# Editing a minibinder against a Hymenobacter WYL domain-containing protein

The target was a WYL domain-containing protein from Hymenobacter sp. CRA2.

Target sequence: MQPLYQAIRRQQVLRLHYRKFGAPEADERIVHPFVLKEYNHRWFLLARDQDFASVSTFALDRIVSFEPDSRTYRAEGLNPTDFFSEVIGATVPAVAAEEIRLLFRSGRGEYVLTKKLHHSQLEISRTGEELEISLRLRINRELETVLLGFGEDVEVLAPSSLRERIKQRLQRAAGLYFS

Starting binder sequence: GKMEKLMKQFMKFYAHFMDNFMDTAKDEAADPEGDPEETMELLMEQMNLFLAMAGKYMPAFKELAAQQ

All structures were computer models, and the effects on binding were predicted from their interfaces rather than measured.

## Step 1: H16N/T24L/G34A

On the binder's first helix, His16 lay against target Asp49 and Phe52 and hydrogen-bonded to Asp49 and Ser54, while Thr24 bonded to target Thr57. Binder Gly34, in the loop, grazed target Asn40.

The calculation favored the variant, which became the reference. Asn16 kept the Phe52 contact and bonded to both Ser54 and Ser56. Leu24 rested on target Phe44 and Thr57, and Ala34 remained peripheral. An amide between two hydroxyls and a leucine against an aromatic ring could each have helped.

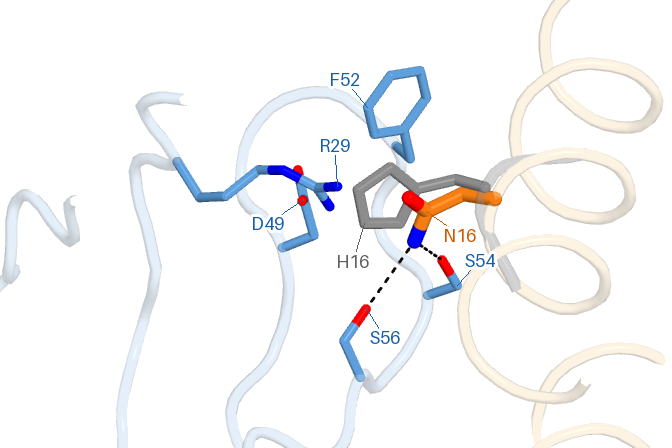
H16N with the old binder laid onto the new pose: old side chain gray, new one orange, and target residues including Asp49, Phe52, Ser54 and Ser56 blue. Dashes in these pictures mark polar contacts in a single prediction; the text goes by what most predictions agree on, which may be fewer bonds.

## Step 2: N16W/T39S/E41F

Binder Asn16 bridged the two target serines. On the second helix, Thr39 bonded to target Asn40 and Glu41 leaned on target Tyr39.

This set was strongly disfavored, and no reliable pose emerged. Tryptophan may have been a poor fit where a small amide had made two hydrogen bonds, but the edits could not be separated.

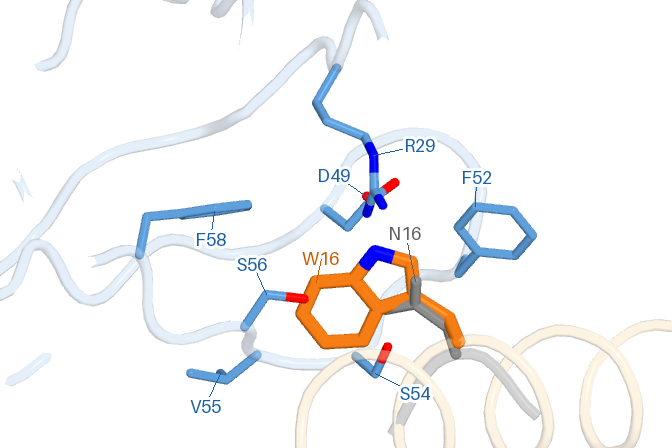
N16W laid onto the reference pose, near target Asp49, Phe52, Ser54 and Ser56.

## Step 3: E38K/T39H/Q46L

Binder Glu38 and Thr39 both hydrogen-bonded to target Asn40. Gln46 bonded to target Thr57 and the backbone of Val55.

The calculation came out heavily against the variant. Lys38 still touched Asn40 without bonding, His39 had no stable contact, and binder Glu28 and Asp35 also released Asn40. Leu46 lay against Thr57, but its nonpolar side chain could not replace the glutamine's hydrogen bonds, a plausible part of the cost.

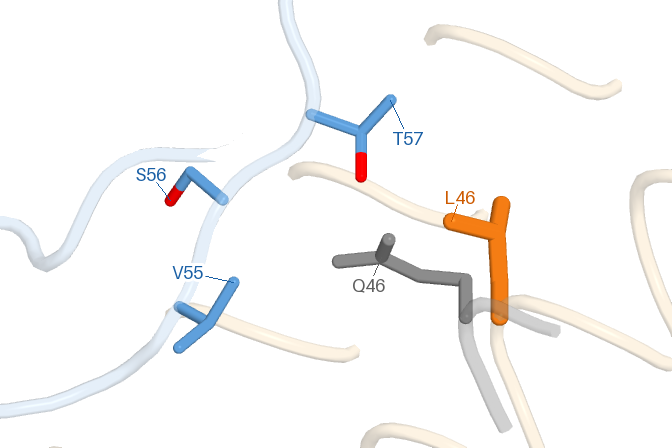
Q46L beside target Val55, Ser56 and Thr57.

## Step 4: K12N/E38Q/E41R

Binder Lys12 rested on target Phe52, Glu38 bonded to the target Asn40 backbone, and Glu41 touched target Tyr39.

The edits were strongly disfavored, leaving the binder's placement uncertain. Two acids were removed and an arginine added near a target surface carrying Lys37 and Arg42, so a poorer charge match was one possible cause.

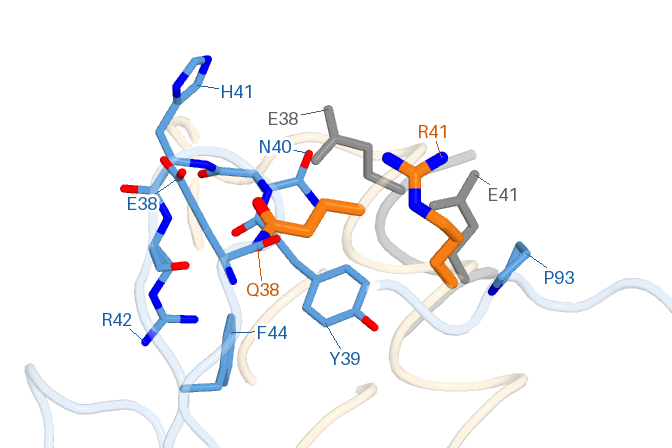
E38Q and E41R laid onto the reference pose, near target Tyr39, Asn40 and Arg42.

## Step 5: N20L/E28T/K56I

Binder Asn20 touched target Ser56 and bonded to the Thr57 backbone. Glu28 engaged target Asn40 and Arg42, and Lys56 bonded to the backbone of target Gly77.

Here the calculation was sharply unfavorable and gave no dependable complex. Leucine and isoleucine side chains cannot hydrogen-bond, and threonine cannot form a salt bridge, so several polar anchors were probably lost together.

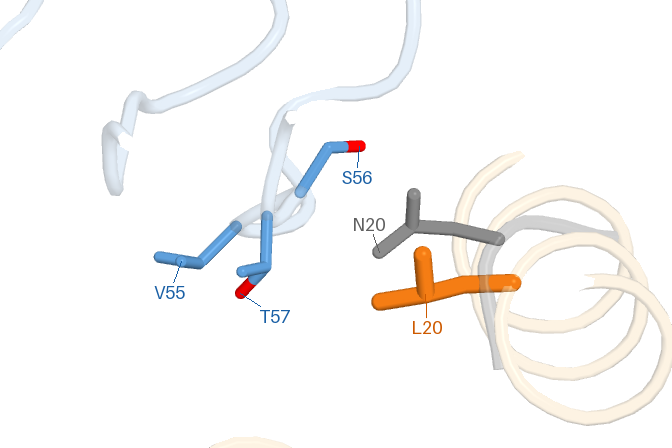
N20L laid onto the reference pose, beside target Val55, Ser56 and Thr57.

## Step 6: F17L/E45P/A52E

Binder Glu45 formed a salt bridge with target Lys37 and a hydrogen bond with Tyr39. Binder Phe17 and Ala52 only brushed target Ser54 and Phe83, respectively.

The variant was disfavored by a wide margin. Leu17 settled against Ser54, but Pro45 merely grazed target Ala90 and Glu52 found no steady partner. Proline removed both polar interactions and may also have distorted the second helix.

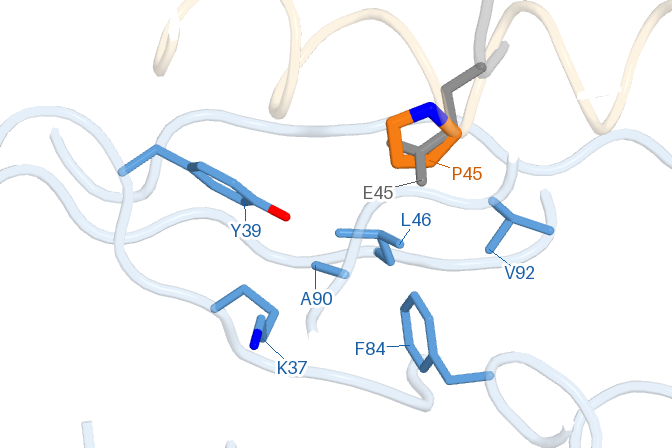
E45P with target Lys37, Tyr39, Phe84 and Ala90.

## Step 7: D35G/E38Y/E45H

The backbone of binder Asp35 and the side chain of Glu38 bonded to target Asn40. Glu45 held target Lys37 and Tyr39.

The calculation strongly disfavored this combination. Gly35 lost contact, Tyr38 touched Asn40 without bonding, and His45 only skimmed target Leu46, Thr57, Ala90 and Thr91. As in step 6, losing the acid opposite Lys37 was a likely contributor.

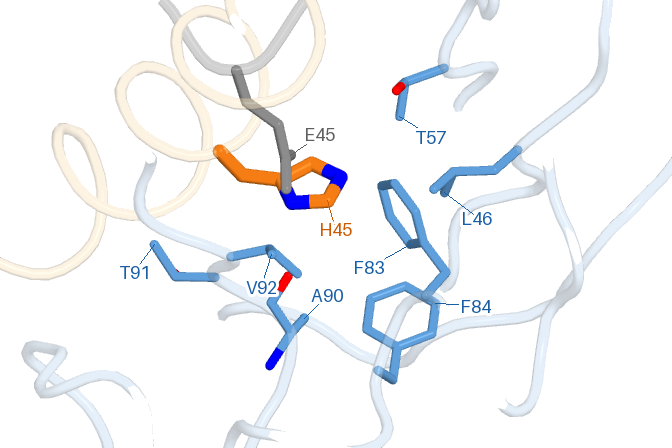
E45H among target Leu46, Thr57, Ala90 and Thr91.

## Step 8: D27M/L42K/Q46N

Binder Asp27 touched target Phe21 and formed salt bridges with Arg42 and Arg62. Leu42 sat against target Tyr39 and Phe44, and Gln46 bonded to target Val55 and Thr57.

These edits were heavily disfavored, with no trustworthy pose. Methionine could not pair with the arginines, and lysine brought charge to an aromatic patch. Either could account for the result, as could the shorter reach of Asn46.

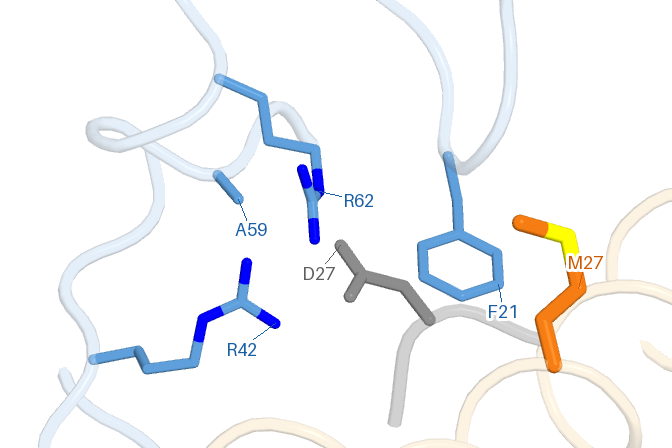
D27M laid onto the reference pose, near target Phe21, Arg42 and Arg62.

## Step 9: F13Y/A34P/E38R

Binder Phe13 lay over target Ala53 and Ser54. Ala34 grazed target Asn40, and Glu38 bonded to that residue's backbone.

The calculation was essentially indifferent, so the reference stayed. Tyr13 kept only Ser54, and Pro34 made no lasting contact. Arg38 stretched along target Tyr39, Asn40 and Arg42, despite the last one's like charge. Binder Glu28 and Thr39 lost their bonds to Asn40, while Asp35 traded its backbone bond for another. The exact network around Asn40 therefore seemed replaceable, perhaps offset by the arginine's broader contact.

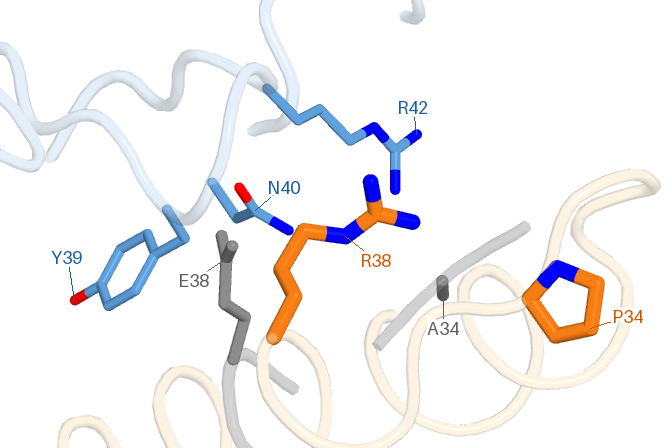
E38R and A34P near target Tyr39, Asn40 and Arg42.

## Step 10: D27E/M44F/A52N

Binder Asp27 paired with target Arg42 and Arg62. Met44 touched target Ala94, and Ala52 lightly met target Phe83.

Together the edits were strongly disfavored. Glu27 retained both salt bridges but lay close to target Asp61. Phe44 on the binder reached target Pro93 as well as Ala94, and Asn52 had no stable contact. Repulsion from Asp61 may have contributed, though the contacts did not explain so large a drop.

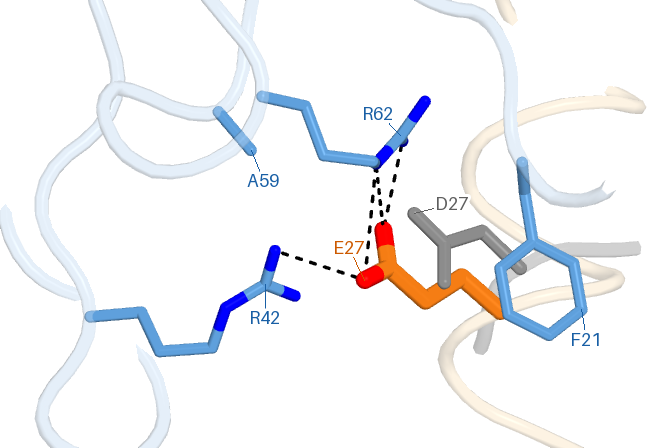
D27E with target Phe21, Arg42 and Arg62.

## Step 11: L24T/Q46M/M53Q

Binder Leu24 rested on target Phe44 and Thr57, and Gln46 bonded to target Val55 and Thr57. Met53 contacted target Val55, Leu78 and Phe83.

The calculation plainly disfavored the variant. Thr24 hardly reached its neighbors, and Met46 touched Thr57 without bonding. Gln53 stayed against Val55 and bonded to its backbone. That new bond apparently did not make up for looser packing and the bonds lost at position 46.

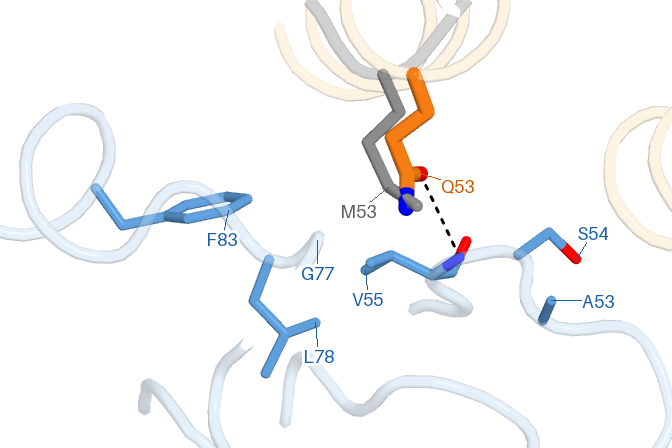
M53Q near target Val55, Leu78 and Phe83.

## Step 12: L24Q/L42E/M44F

Binder Leu24 and Leu42 shared target Phe44, also touching Thr57 and Tyr39, respectively. Binder Met44 met target Ala94.

This variant was strongly disfavored and could not be placed with confidence. Making both leucines polar probably dismantled the hydrophobic contact around target Phe44.

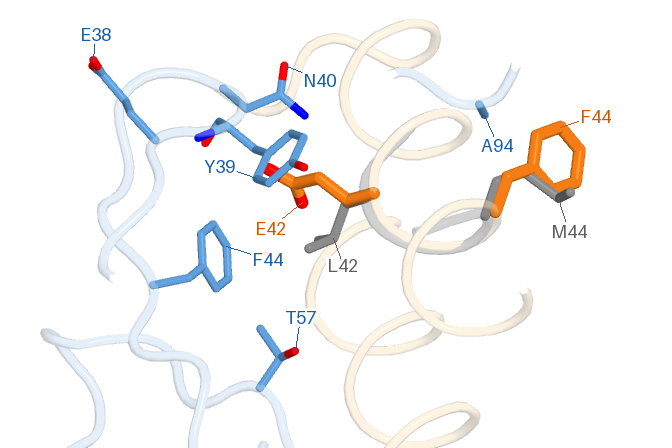
L42E and M44F laid onto the reference pose, near target Tyr39, Phe44 and Ala94.

## Step 13: N16Y/E45F/N48Q

Binder Asn16 bonded to target Ser54 and Ser56, and Glu45 to target Lys37 and Tyr39. Asn48 skimmed target Ala94 and Arg138.

The calculation went firmly against the set, by a large margin. Tyr16 bonded to target Arg29 and Asp49 and now only leaned on the serines. Phe45 nestled against target Leu46, Phe83 and Phe84, while Gln48 lost contact. The added aromatic packing seemingly could not replace the serine bonds and the Lys37 salt bridge.

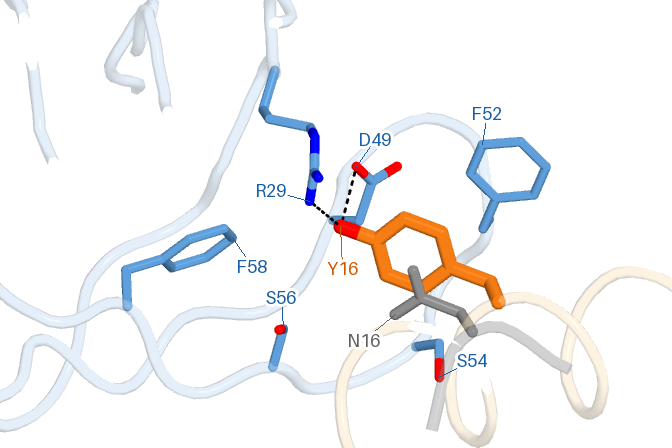
N16Y among target Arg29, Asp49, Phe52, Ser54 and Ser56.

## Step 14: E38N/T39L/M53S

Binder Glu38 and Thr39 bonded to target Asn40, while Met53 reached target Val55, Leu78 and Phe83.

The result was strongly disfavored. Asn38 touched Asn40 without bonding, Leu39 had no consistent partner, and Ser53 scarcely reached Val55. Since step 9 had tolerated fewer bonds to Asn40, a side chain too short at position 53 was a reasonable suspect.

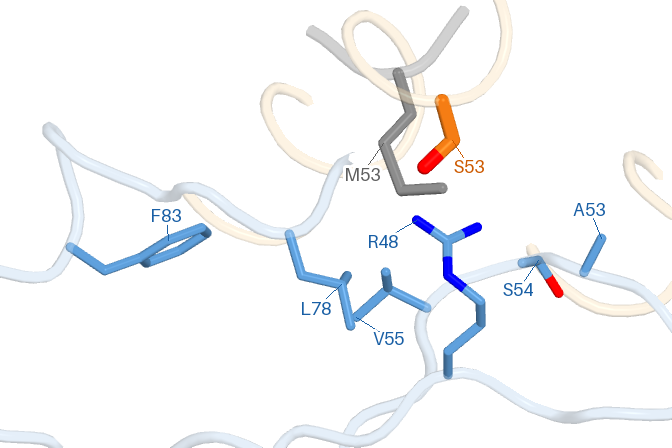
M53S near target Val55, Leu78 and Phe83.

## Step 15: K26M/E45D/M53Q

Binder Lys26 lay against target Phe21, and Glu45 held target Lys37 and Tyr39. Met53 contacted target Val55, Leu78 and Phe83.

The calculation favored these edits, and all three entered the reference. Met26 kept the Phe21 contact with an uncharged side chain. Asp45 preserved both polar interactions and fitted against target Tyr39 and Phe84, while binder Glu41 gained a salt bridge to Lys37. Gln53 bonded to the backbones of target Ala53 and Val55, although binder Gln46 gave up its own bond to Val55.

The shorter acid may have let the second helix seat more closely. M53Q had also appeared in the disfavored step 11, so its individual contribution remained unresolved.

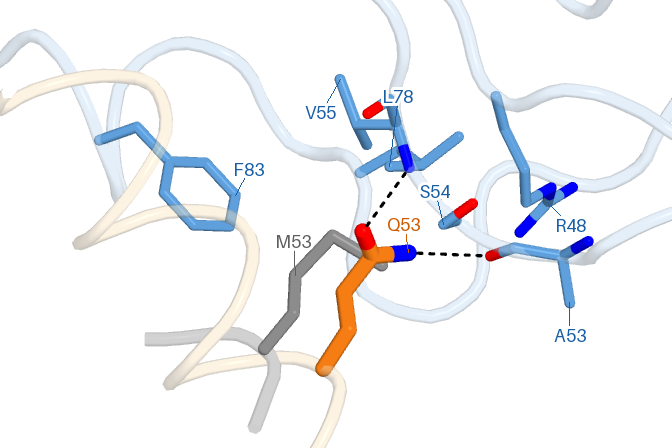
M53Q beside target Ala53, Ser54 and Val55.

## Step 16: A34R/L42F/L49R

Binder Ala34 grazed target Asn40, and Leu42 sat on target Tyr39 and Phe44. Leu49 was tucked against target Leu46, Val55 and Phe83.

The variant was heavily disfavored by the calculation. Arg34 approached the like-charged target Arg42. Binder Phe42 kept both aromatic partners, but Leu24 lost target Phe44, possibly through crowding. Arg49 lost Val55 and put a charge in a hydrophobic patch, which was probably costly.

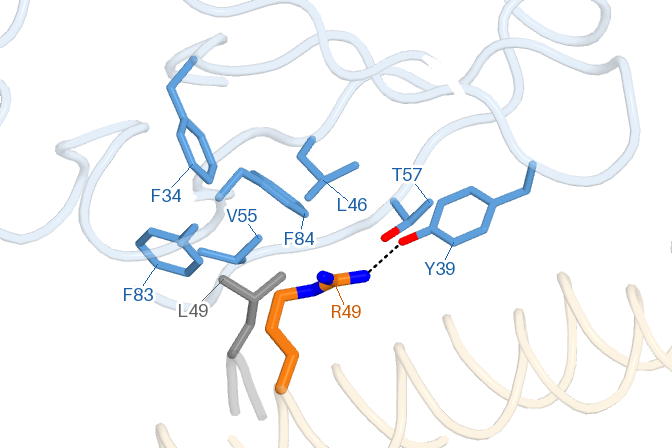
L49R among target Leu46, Val55, Phe83 and Phe84.

## Step 17: L24E/E41F/L42P

Binder Leu24 and Leu42 flanked target Phe44. Glu41 touched target Tyr39 and formed salt bridges with Lys37 and Arg138.

The calculation strongly disfavored the edits, and no convincing pose was found. Likely causes were an acid against Phe44, the loss of two salt bridges and a proline within the second helix.

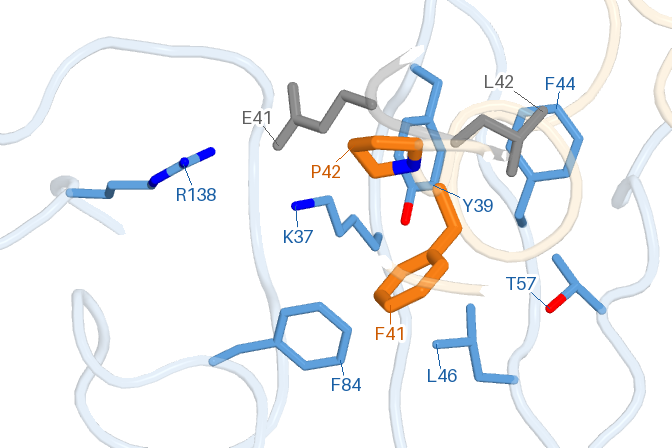
E41F and L42P laid onto the reference pose, near target Lys37, Tyr39, Phe44 and Arg138.

## The final design: H16N/T24L/K26M/G34A/E45D/M53Q

The best design was the reference from step 15, which also carried the edits of step 1. The calculation strongly favored it over the start, and its interface was modelled with confidence.

Final binder sequence: GKMEKLMKQFMKFYANFMDNFMDLAMDEAADPEADPEETMELLMDQMNLFLAQAGKYMPAFKELAAQQ

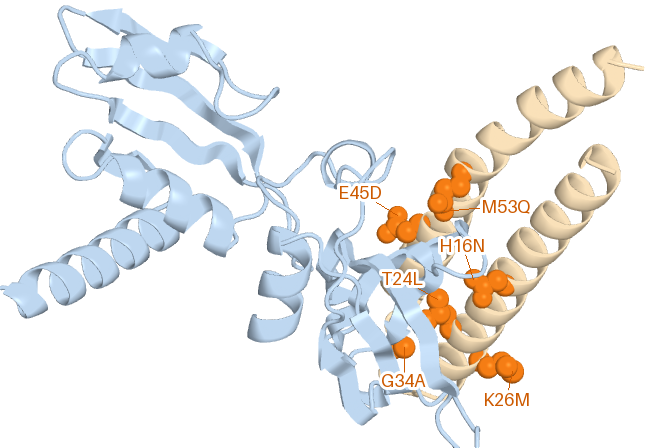
The final complex, with the target pale blue, the binder pale orange and side chains that differ from the start as orange spheres.

## What the predictions favor against this target

Because edits always came in groups, these preferences were inferred rather than isolated.

The predictions favored acids facing the target's basic residues: binder Asp27 and Glu28 by Arg42, with Asp27 also reaching Arg62, and binder Glu41 and Asp45 by Lys37, with Glu41 also reaching Arg138. Every variant without an acid at position 41 or 45 was disfavored.

Along the target strand, they favored amides. Binder Asn16 bonded to Ser54 and Ser56, Asn20 and Gln46 to Thr57, and Gln53 to the backbone of Val55 and neighboring Ala53.

Nonpolar surfaces were best matched by binder Leu24 and Leu42 around target Phe44, Leu49 against target Leu46, Val55 and Phe83, and Met26 on target Phe21. The bonds around target Asn40 appeared more negotiable, although most variants edited there still fared poorly.

The changes to avoid, by these predictions, were polar or charged replacements for the three leucines, large aromatics at position 16, nonpolar side chains at 46, serine at 53 and proline within the second helix.